Designing an antibody Fv against a Coprothermobacter RNA-binding protein

The surface we are covering is a patch of strands and adjoining loops on an RNA-binding protein from Coprothermobacter, where aromatic side chains lie among charged ones. Every structure and every change in binding here comes from a computational model judging predicted interfaces, not from measurement.

Here is the target: MCRSNTDSITRNISVGDVVKSVSGRTKGRFFVVVAENDRYVFLSDGENWPIGKSKKKNRKHVEGVGLKVERISDEEIRRFLRDLSRGGND

And here is the starting Fv: VH: QVQLKESGPGLVAPSQSLSITCTVSGFSDKNSIDNWIRQPPGKGLEWLGMILYGGRAFYNSALKSRLSITKDNSKSQVFLKMNSLQTDDTARYYCAREVSLPGGPLGMQYWGQGTLVTVSA VL: DIQMTQTTSSLSASLGDRVTISCRASHDVENALNWYQQKPDGTLKLLIYYASSLQSGVPSRFSGSGSGTDYSLTISNLEQEDVATYFCQQNIWSASTFGGGTKLEIK

Folding the sequences together gives this model.
Amino acid sequence: MCRSNTDSITRNISVGDVVKSVSGRTKGRFFVVVAENDRYVFLSDGENWPIGKSKKKNRKHVEGVGLKVERISDEEIRRFLRDLSRGGND
Amino acid sequence: QVQLKESGPGLVAPSQSLSITCTVSGFSDKNSIDNWIRQPPGKGLEWLGMILYGGRAFYNSALKSRLSITKDNSKSQVFLKMNSLQTDDTARYYCAREVSLPGGPLGMQYWGQGTLVTVSA
Amino acid sequence: DIQMTQTTSSLSASLGDRVTISCRASHDVENALNWYQQKPDGTLKLLIYYASSLQSGVPSRFSGSGSGTDYSLTISNLEQEDVATYFCQQNIWSASTFGGGTKLEIK
């Protein structure tokens, strides 16, 4: 007997994952998951939302983008997300 | 049924450290978020911090340098430590739990009765 | 940090009245706003979560409204058991803040 598809989708996001917000004022912005449970993800971008002042969102309001940050620090998160938003070059 | 009970020292001298234990009866899982709140006599509520099931803690920024929140899931206990107490740290200290089930309510649904800590010279 | 202001610190009303308690945030809290009741004996209880959702077991005469930075708790048909202090709390970020509280008395 199958479980809900919604539960499966939200269950796959874990600490270190890069996600995109899909709701609210931060829609379209990228974050790194620094903490989570079955309801919430705690999100950092290393600058406006540092690890110590993470944004809390419902898990249903983010999508994984298939990328993961290995080191969870404000500096590394900031660097990673800035490189991502530039899209790479040359 | 979740029940919380704080256990603390009662009376503490200035400059000493405060240690309070919150013992939680009932089931706990990864959706439990435990909070510490204090209330000076005749005053309002001040949020001190919280800890997620996995041990990640977040703190009131004004007090962060003096606070440590930890937990032992095997004993269903949450711990508050506050250093360098002064008389204005006199308050009733509460623990409170949010259980954030998918589709369920939010906020701190379960509260302890609080424990009074008096900081007196 | 987000500051939460309840400008009315105390309020007197009569049985059967409708009362409204206000709460203002220094920043948009996106409905991440809860209301708590503290009885005179110190007992705390969640009333409203996410600005307007009624907690199980709370009488329907309690309601929450608002958005952005401005929120309200309304008690219709005031009863003696509603004598208490009411606190708002924001939890949009990982750190929370309570308002200063509004003490409600029956005259």

Binder residues carry HC or LC, for heavy or light chain, and all others belong to the target. Numbering is sequential along each chain. Each step makes substitutions in the template, the best design so far.

We begin with LC W93S, in CDR-L3, where the tryptophan only grazes W49, S54 and K56. The predicted verdict: probably a far worse binder. The variant cannot be placed reliably on the target. Such light contacts hardly explain that, though the ring may support the loop in this setting.

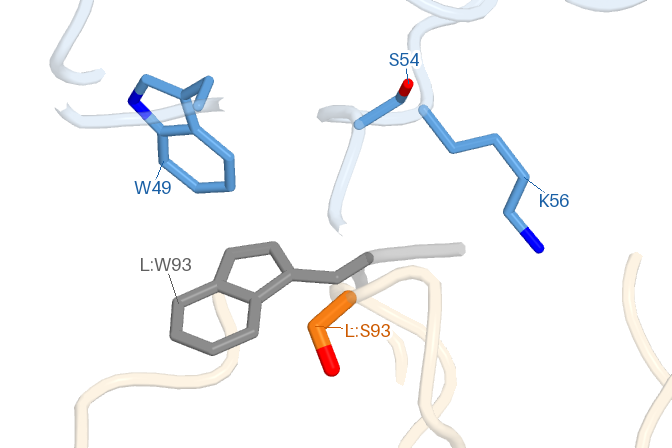
LC W93S is overlaid on the template's pose near W49, S54 and K56, with the old side chain gray, the new one orange and target residues blue. Throughout, dashed lines are the polar contacts of just the one model drawn; the text follows the consensus of the predictions, so the two can differ.

Next come HC L52Q in CDR-H2 and HC S100R and HC P102L in CDR-H3. The leucine rests on F42, the serine on R39 and Y40, and the proline on D38. With these on the binder, predicted affinity falls far below the template's, and no dependable pose emerges. An arginine beside R39 could be repelled, but we cannot separate the substitutions.

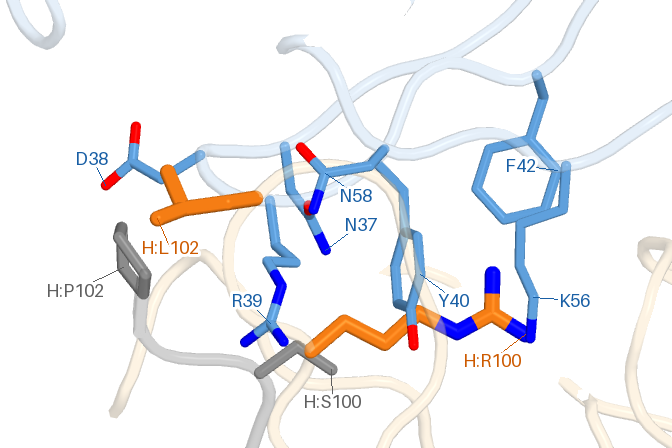
HC P102L and HC S100R are overlaid on the template's pose near D38, R39 and Y40.

Now take HC G103D, at a CDR-H3 glycine that just brushes R39. Think of it as a predicted upgrade to binding, and our new template. The aspartate forms a salt bridge with K60, and the HC P102 backbone gains a hydrogen bond to R39. Giving that lysine an opposite charge is the likely benefit.

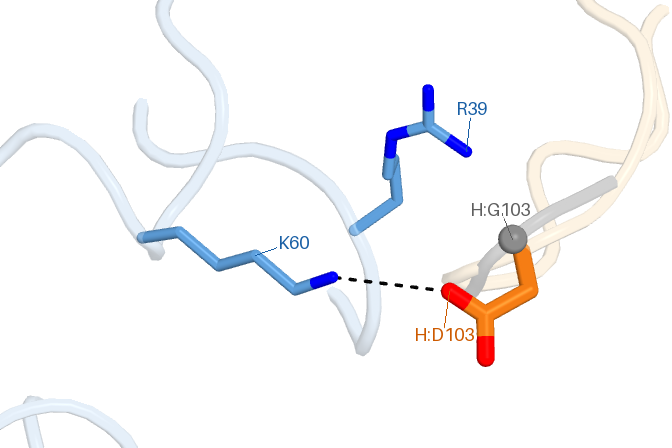
HC G103D is shown with R39 and K60.

Next door, HC P102F replaces that proline, which also lies against D38. Honestly, this mutant looks like a long step backward in the model. The phenylalanine leans on K60 instead, and although LC N91 gains a hydrogen bond to K56, LC D28 loses its hold on R25. Such distant changes suggest that the bulky ring shifts how the Fv sits.

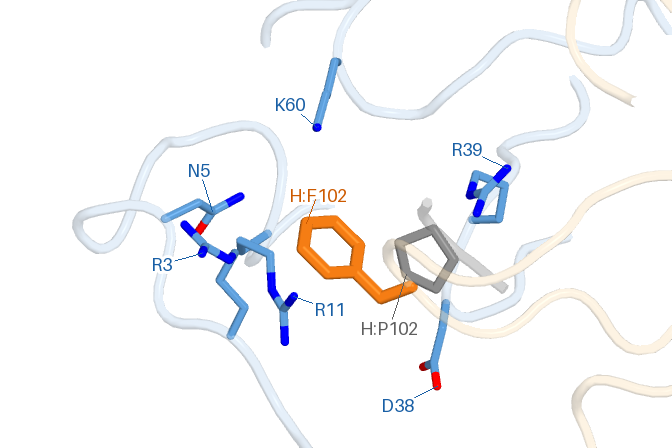
HC P102F is shown with target residues including D38, R39 and K60.

Further along CDR-H3, HC L106F changes a leucine nestled against R39 and Y40. In this variant, the modelled bond with the target is weaker than in the template. The phenylalanine scarcely reaches either residue, and HC P102 loses its backbone bond to R39. A flat, rigid ring apparently fits here less well than a branched chain.

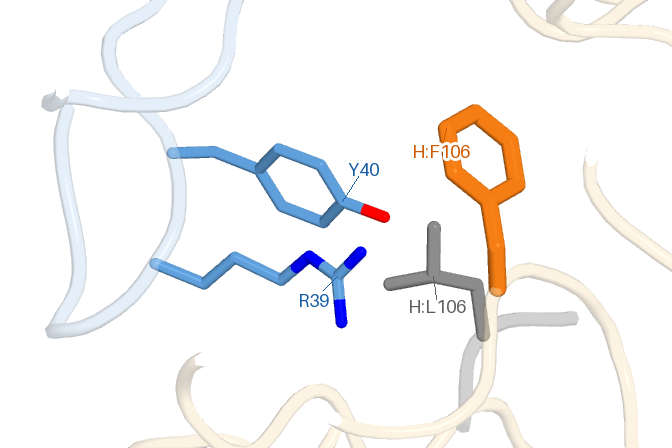
HC L106F is shown beside R39 and Y40.

The next step combines HC L101V, LC E30R and LC N91S. The leucine's backbone bonds to R39 and the asparagine's to K56, while the glutamate, in CDR-L1, pairs with K55 and bonds to the R25 backbone. Our computed verdict: probably a much worse binder, with no trustworthy pose. Reversing the charge beside K55 is a plausible cause, though it is not tested alone.

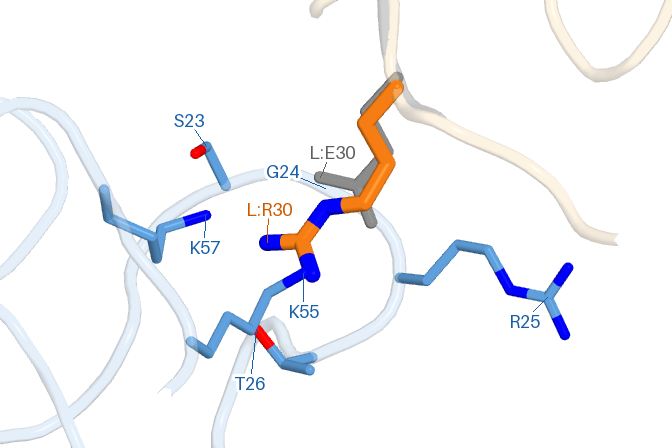
LC E30R is overlaid on the template's pose near R25, K55 and K57.

What about HC L101A alone, trimming the CDR-H3 leucine whose backbone bonds to R39? With alanine on the binder, predicted affinity roughly matches the template's, so we keep the leucine. The backbone bond survives, although the salt bridge from LC D28 to R25 goes. The leucine side chain seems to contribute little.

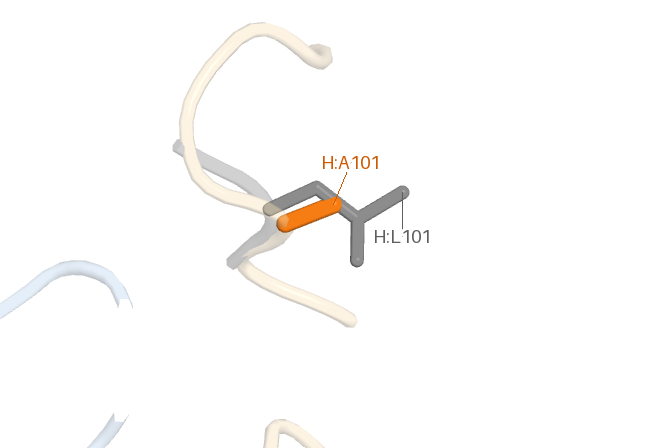
HC L101A is shown with no target residue close enough to draw.

Now we make LC A32E in CDR-L1, with LC I92E and LC W93S in CDR-L3. The alanine has no lasting contact, the isoleucine skims K55 and K56, and the tryptophan now lies against K55. Think of this set as an expected upgrade, and it becomes the template.

LC E32 forms a salt bridge with R39, while LC E92 forms one with K55 and bonds to K56 backbone to backbone. LC S93 makes only glancing contact. Elsewhere, LC N91 gains hydrogen bonds to Y40 and K56, and CDR-H3 gives up backbone bonds to R39. Notice that LC W93S, so costly alone, comes along. Perhaps the acids, facing basic residues, outweigh its cost or make the tryptophan unnecessary.

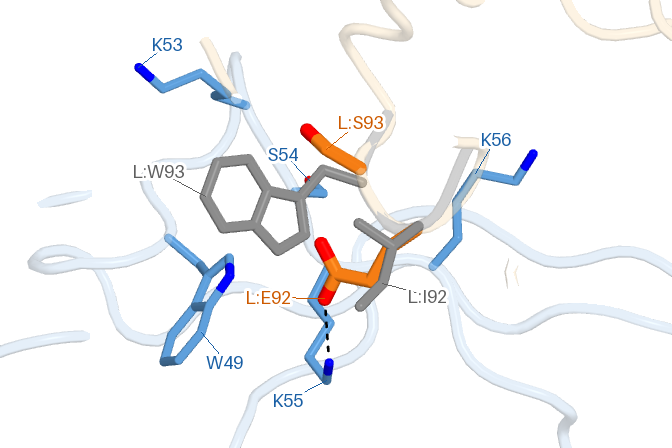
LC I92E and LC W93S are shown with W49 and K53 through K56.

Back in CDR-H3, HC S100P replaces the serine lying against R39 and Y40. Honestly, the prediction looks like a wash, and the serine stays. Proline touches the same residues, while HC K30 eases away from D38. A compact side chain may be enough here.

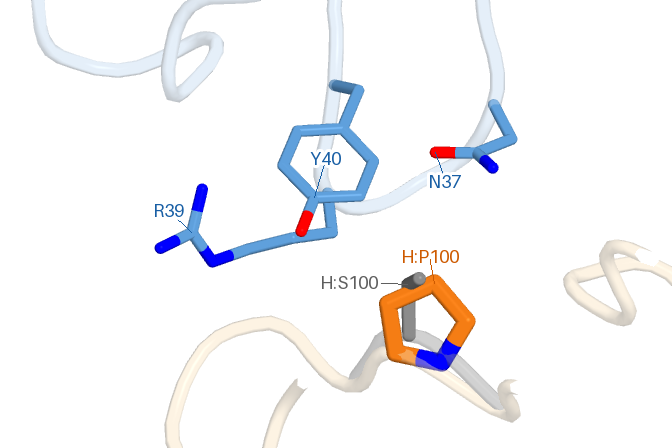
HC S100P is shown with N37, R39 and Y40.

HC P102S makes the opposite exchange, removing the proline that rests on D38. Here the bond with the target is predicted to be weaker than in the template. The serine's backbone bonds to R39, but the D38 packing disappears, as does the bond from LC N91 to Y40. Since large and small replacements both lose ground, proline's constraint on the loop probably matters.

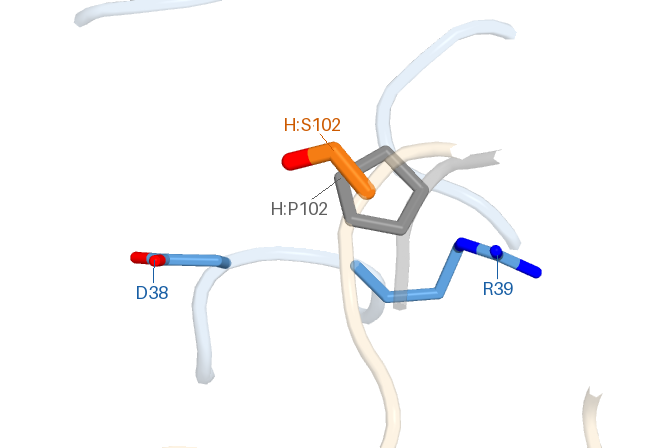
HC P102S is shown beside D38 and R39.

Over in CDR-L1, LC E30D shortens a glutamate that now touches G24 and forms salt bridges with K55 and K57. The model's verdict: probably a better binder, and we carry it forward. Yet the aspartate only brushes G24, R25 and K55, so its own contacts do not explain the gain. Perhaps it lets the Fv settle differently, since HC F58 now meets A35, LC E92 meets W49, and LC S94 adds a hydrogen bond to S54.

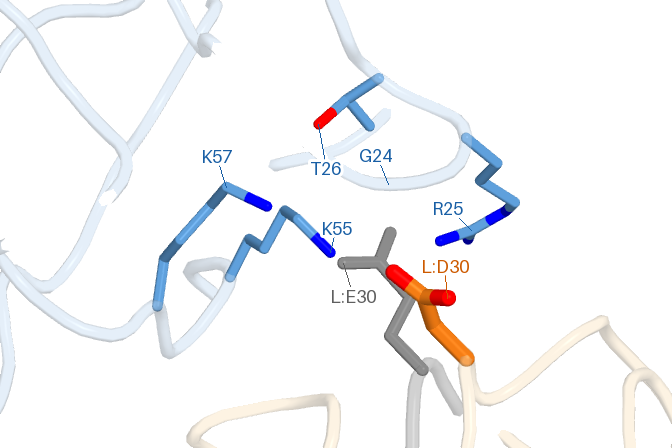
LC E30D is shown with G24, R25, T26, K55 and K57.

Consider HC N31S, HC L52G and LC D28P together. The CDR-H1 asparagine hydrogen-bonds to D38, the leucine covers F42, and the CDR-L1 aspartate holds R25 through charge, packing and a backbone bond. With these on the binder, computed affinity drops steeply from the template's, and the pose becomes uncertain. Each removes a contacting side chain, so any could be responsible.

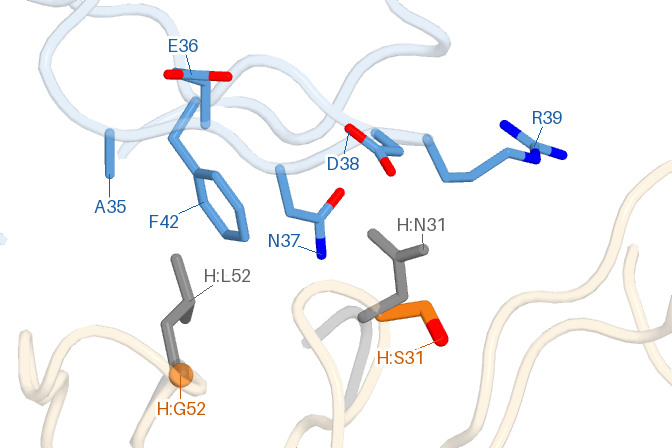
HC N31S and HC L52G are overlaid on the template's pose near N37, D38 and F42.

Another step joins HC K30G and HC N31T in CDR-H1 with HC L101W. The lysine forms a salt bridge with D38, the asparagine bonds to it too, and the leucine grazes R39. Think of this as a large predicted downgrade. The Fv adopts a different pose, in which none of the new residues keeps a steady contact. Losing the grip on D38 may be the cause, or the tryptophan's bulk may be.

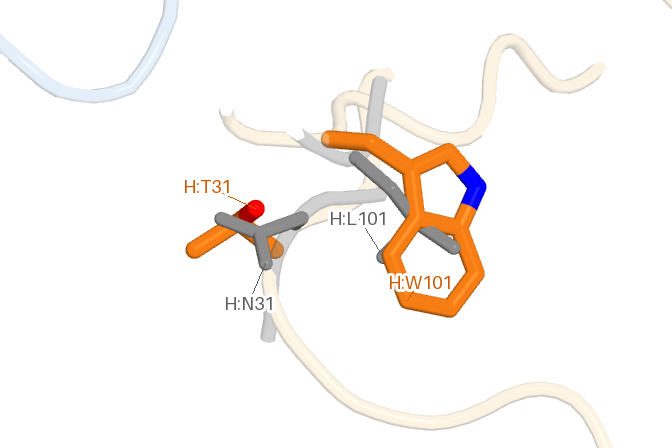
HC N31T and HC L101W are shown with the template overlaid on the variant's pose and no target residue close enough to draw.

Now try HC I33L, HC G104D and LC S94V. The CDR-H1 isoleucine sits against Y40, the CDR-H3 glycine has no stable partner, and the CDR-L3 serine touches F42 and hydrogen-bonds to S54. Honestly, this mutant looks like an improvement in predicted binding, and it becomes the template.

HC L33 moves onto F42. HC D104 forms salt bridges with R39 and K60, and hydrogen-bonds to N58 and, through its backbone, Y40. LC V94 keeps the backbone bond with S54 while fitting against F42, K53 and K56. Charge pairing and nonpolar packing may both help, but no substitution can take sole credit.

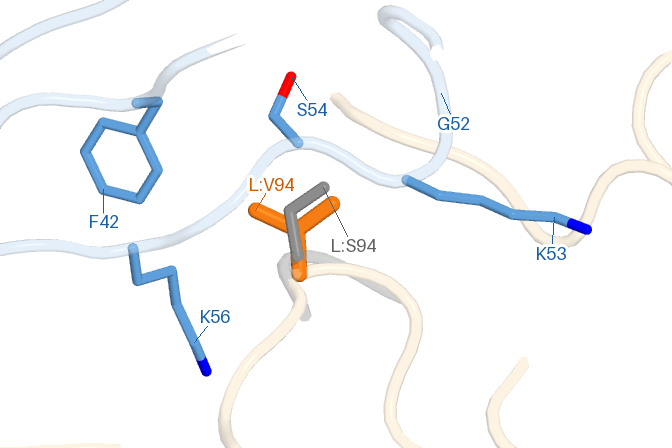
LC S94V is shown with F42, G52, K53, S54 and K56.

Then we have HC L52M, HC E98M and LC S93Y. The leucine lies on F42, the CDR-H3 glutamate pairs with K56, and the serine bonds to the K53 backbone. In this variant, the modelled bond is far weaker than in the template. HC M52 spreads over A35, E36 and F42, and LC Y93 over W49 and K53, but HC M98 hardly reaches K56, and LC E92 loses its backbone bond there. The added packing apparently cannot repay the polar contacts lost.

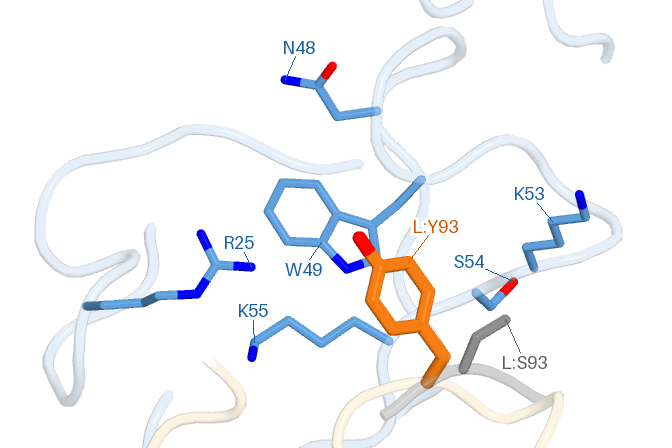
LC S93Y is shown with target residues including W49 and K53.

The best design, predicted to bind far better than the start, therefore carries HC I33L, HC G103D and HC G104D, with LC E30D, LC A32E, LC I92E, LC W93S and LC S94V.

Here is its sequence: VH: QVQLKESGPGLVAPSQSLSITCTVSGFSDKNSLDNWIRQPPGKGLEWLGMILYGGRAFYNSALKSRLSITKDNSKSQVFLKMNSLQTDDTARYYCAREVSLPDDPLGMQYWGQGTLVTVSA VL: DIQMTQTTSSLSASLGDRVTISCRASHDVDNELNWYQQKPDGTLKLLIYYASSLQSGVPSRFSGSGSGTDYSLTISNLEQEDVATYFCQQNESVASTFGGGTKLEIK

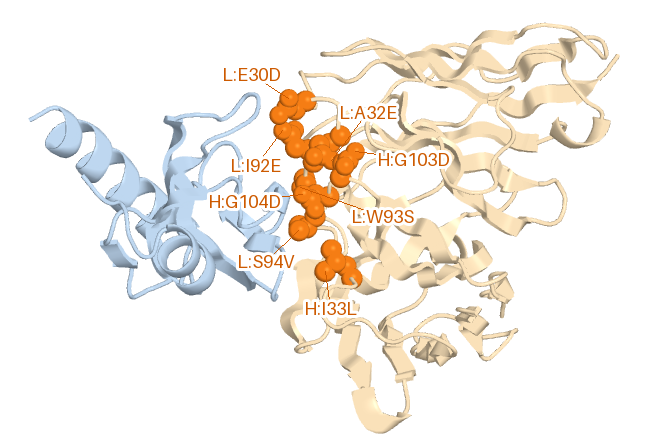
The whole final complex shows the target in pale blue and the binder in pale orange, with side chains that differ from the start as orange spheres.

So what does this target want? The predictions favor acids facing its basic residues: HC D104 at R39 and K60, HC E98 at K56, and LC E92 at R25 and K55. They also favor aspartate at HC 103 and LC 30, each a gain on its own, though neither keeps a salt bridge in the final model. Around F42 they favor medium-sized nonpolar side chains, namely HC L33, HC M50, HC L52 and LC V94, with HC L106 against Y40. HC N31 supplies hydrogen bonds around D38, LC D28 holds R25, and CDR-L3 pairs its backbone with S54 and K56.

The predictions argue for keeping proline at HC 102 and against phenylalanine there or at HC 106. More tentatively, since those substitutions come in groups, they argue against placing arginine beside the target's positive charges, or stripping away the partners of R25, D38 and K56.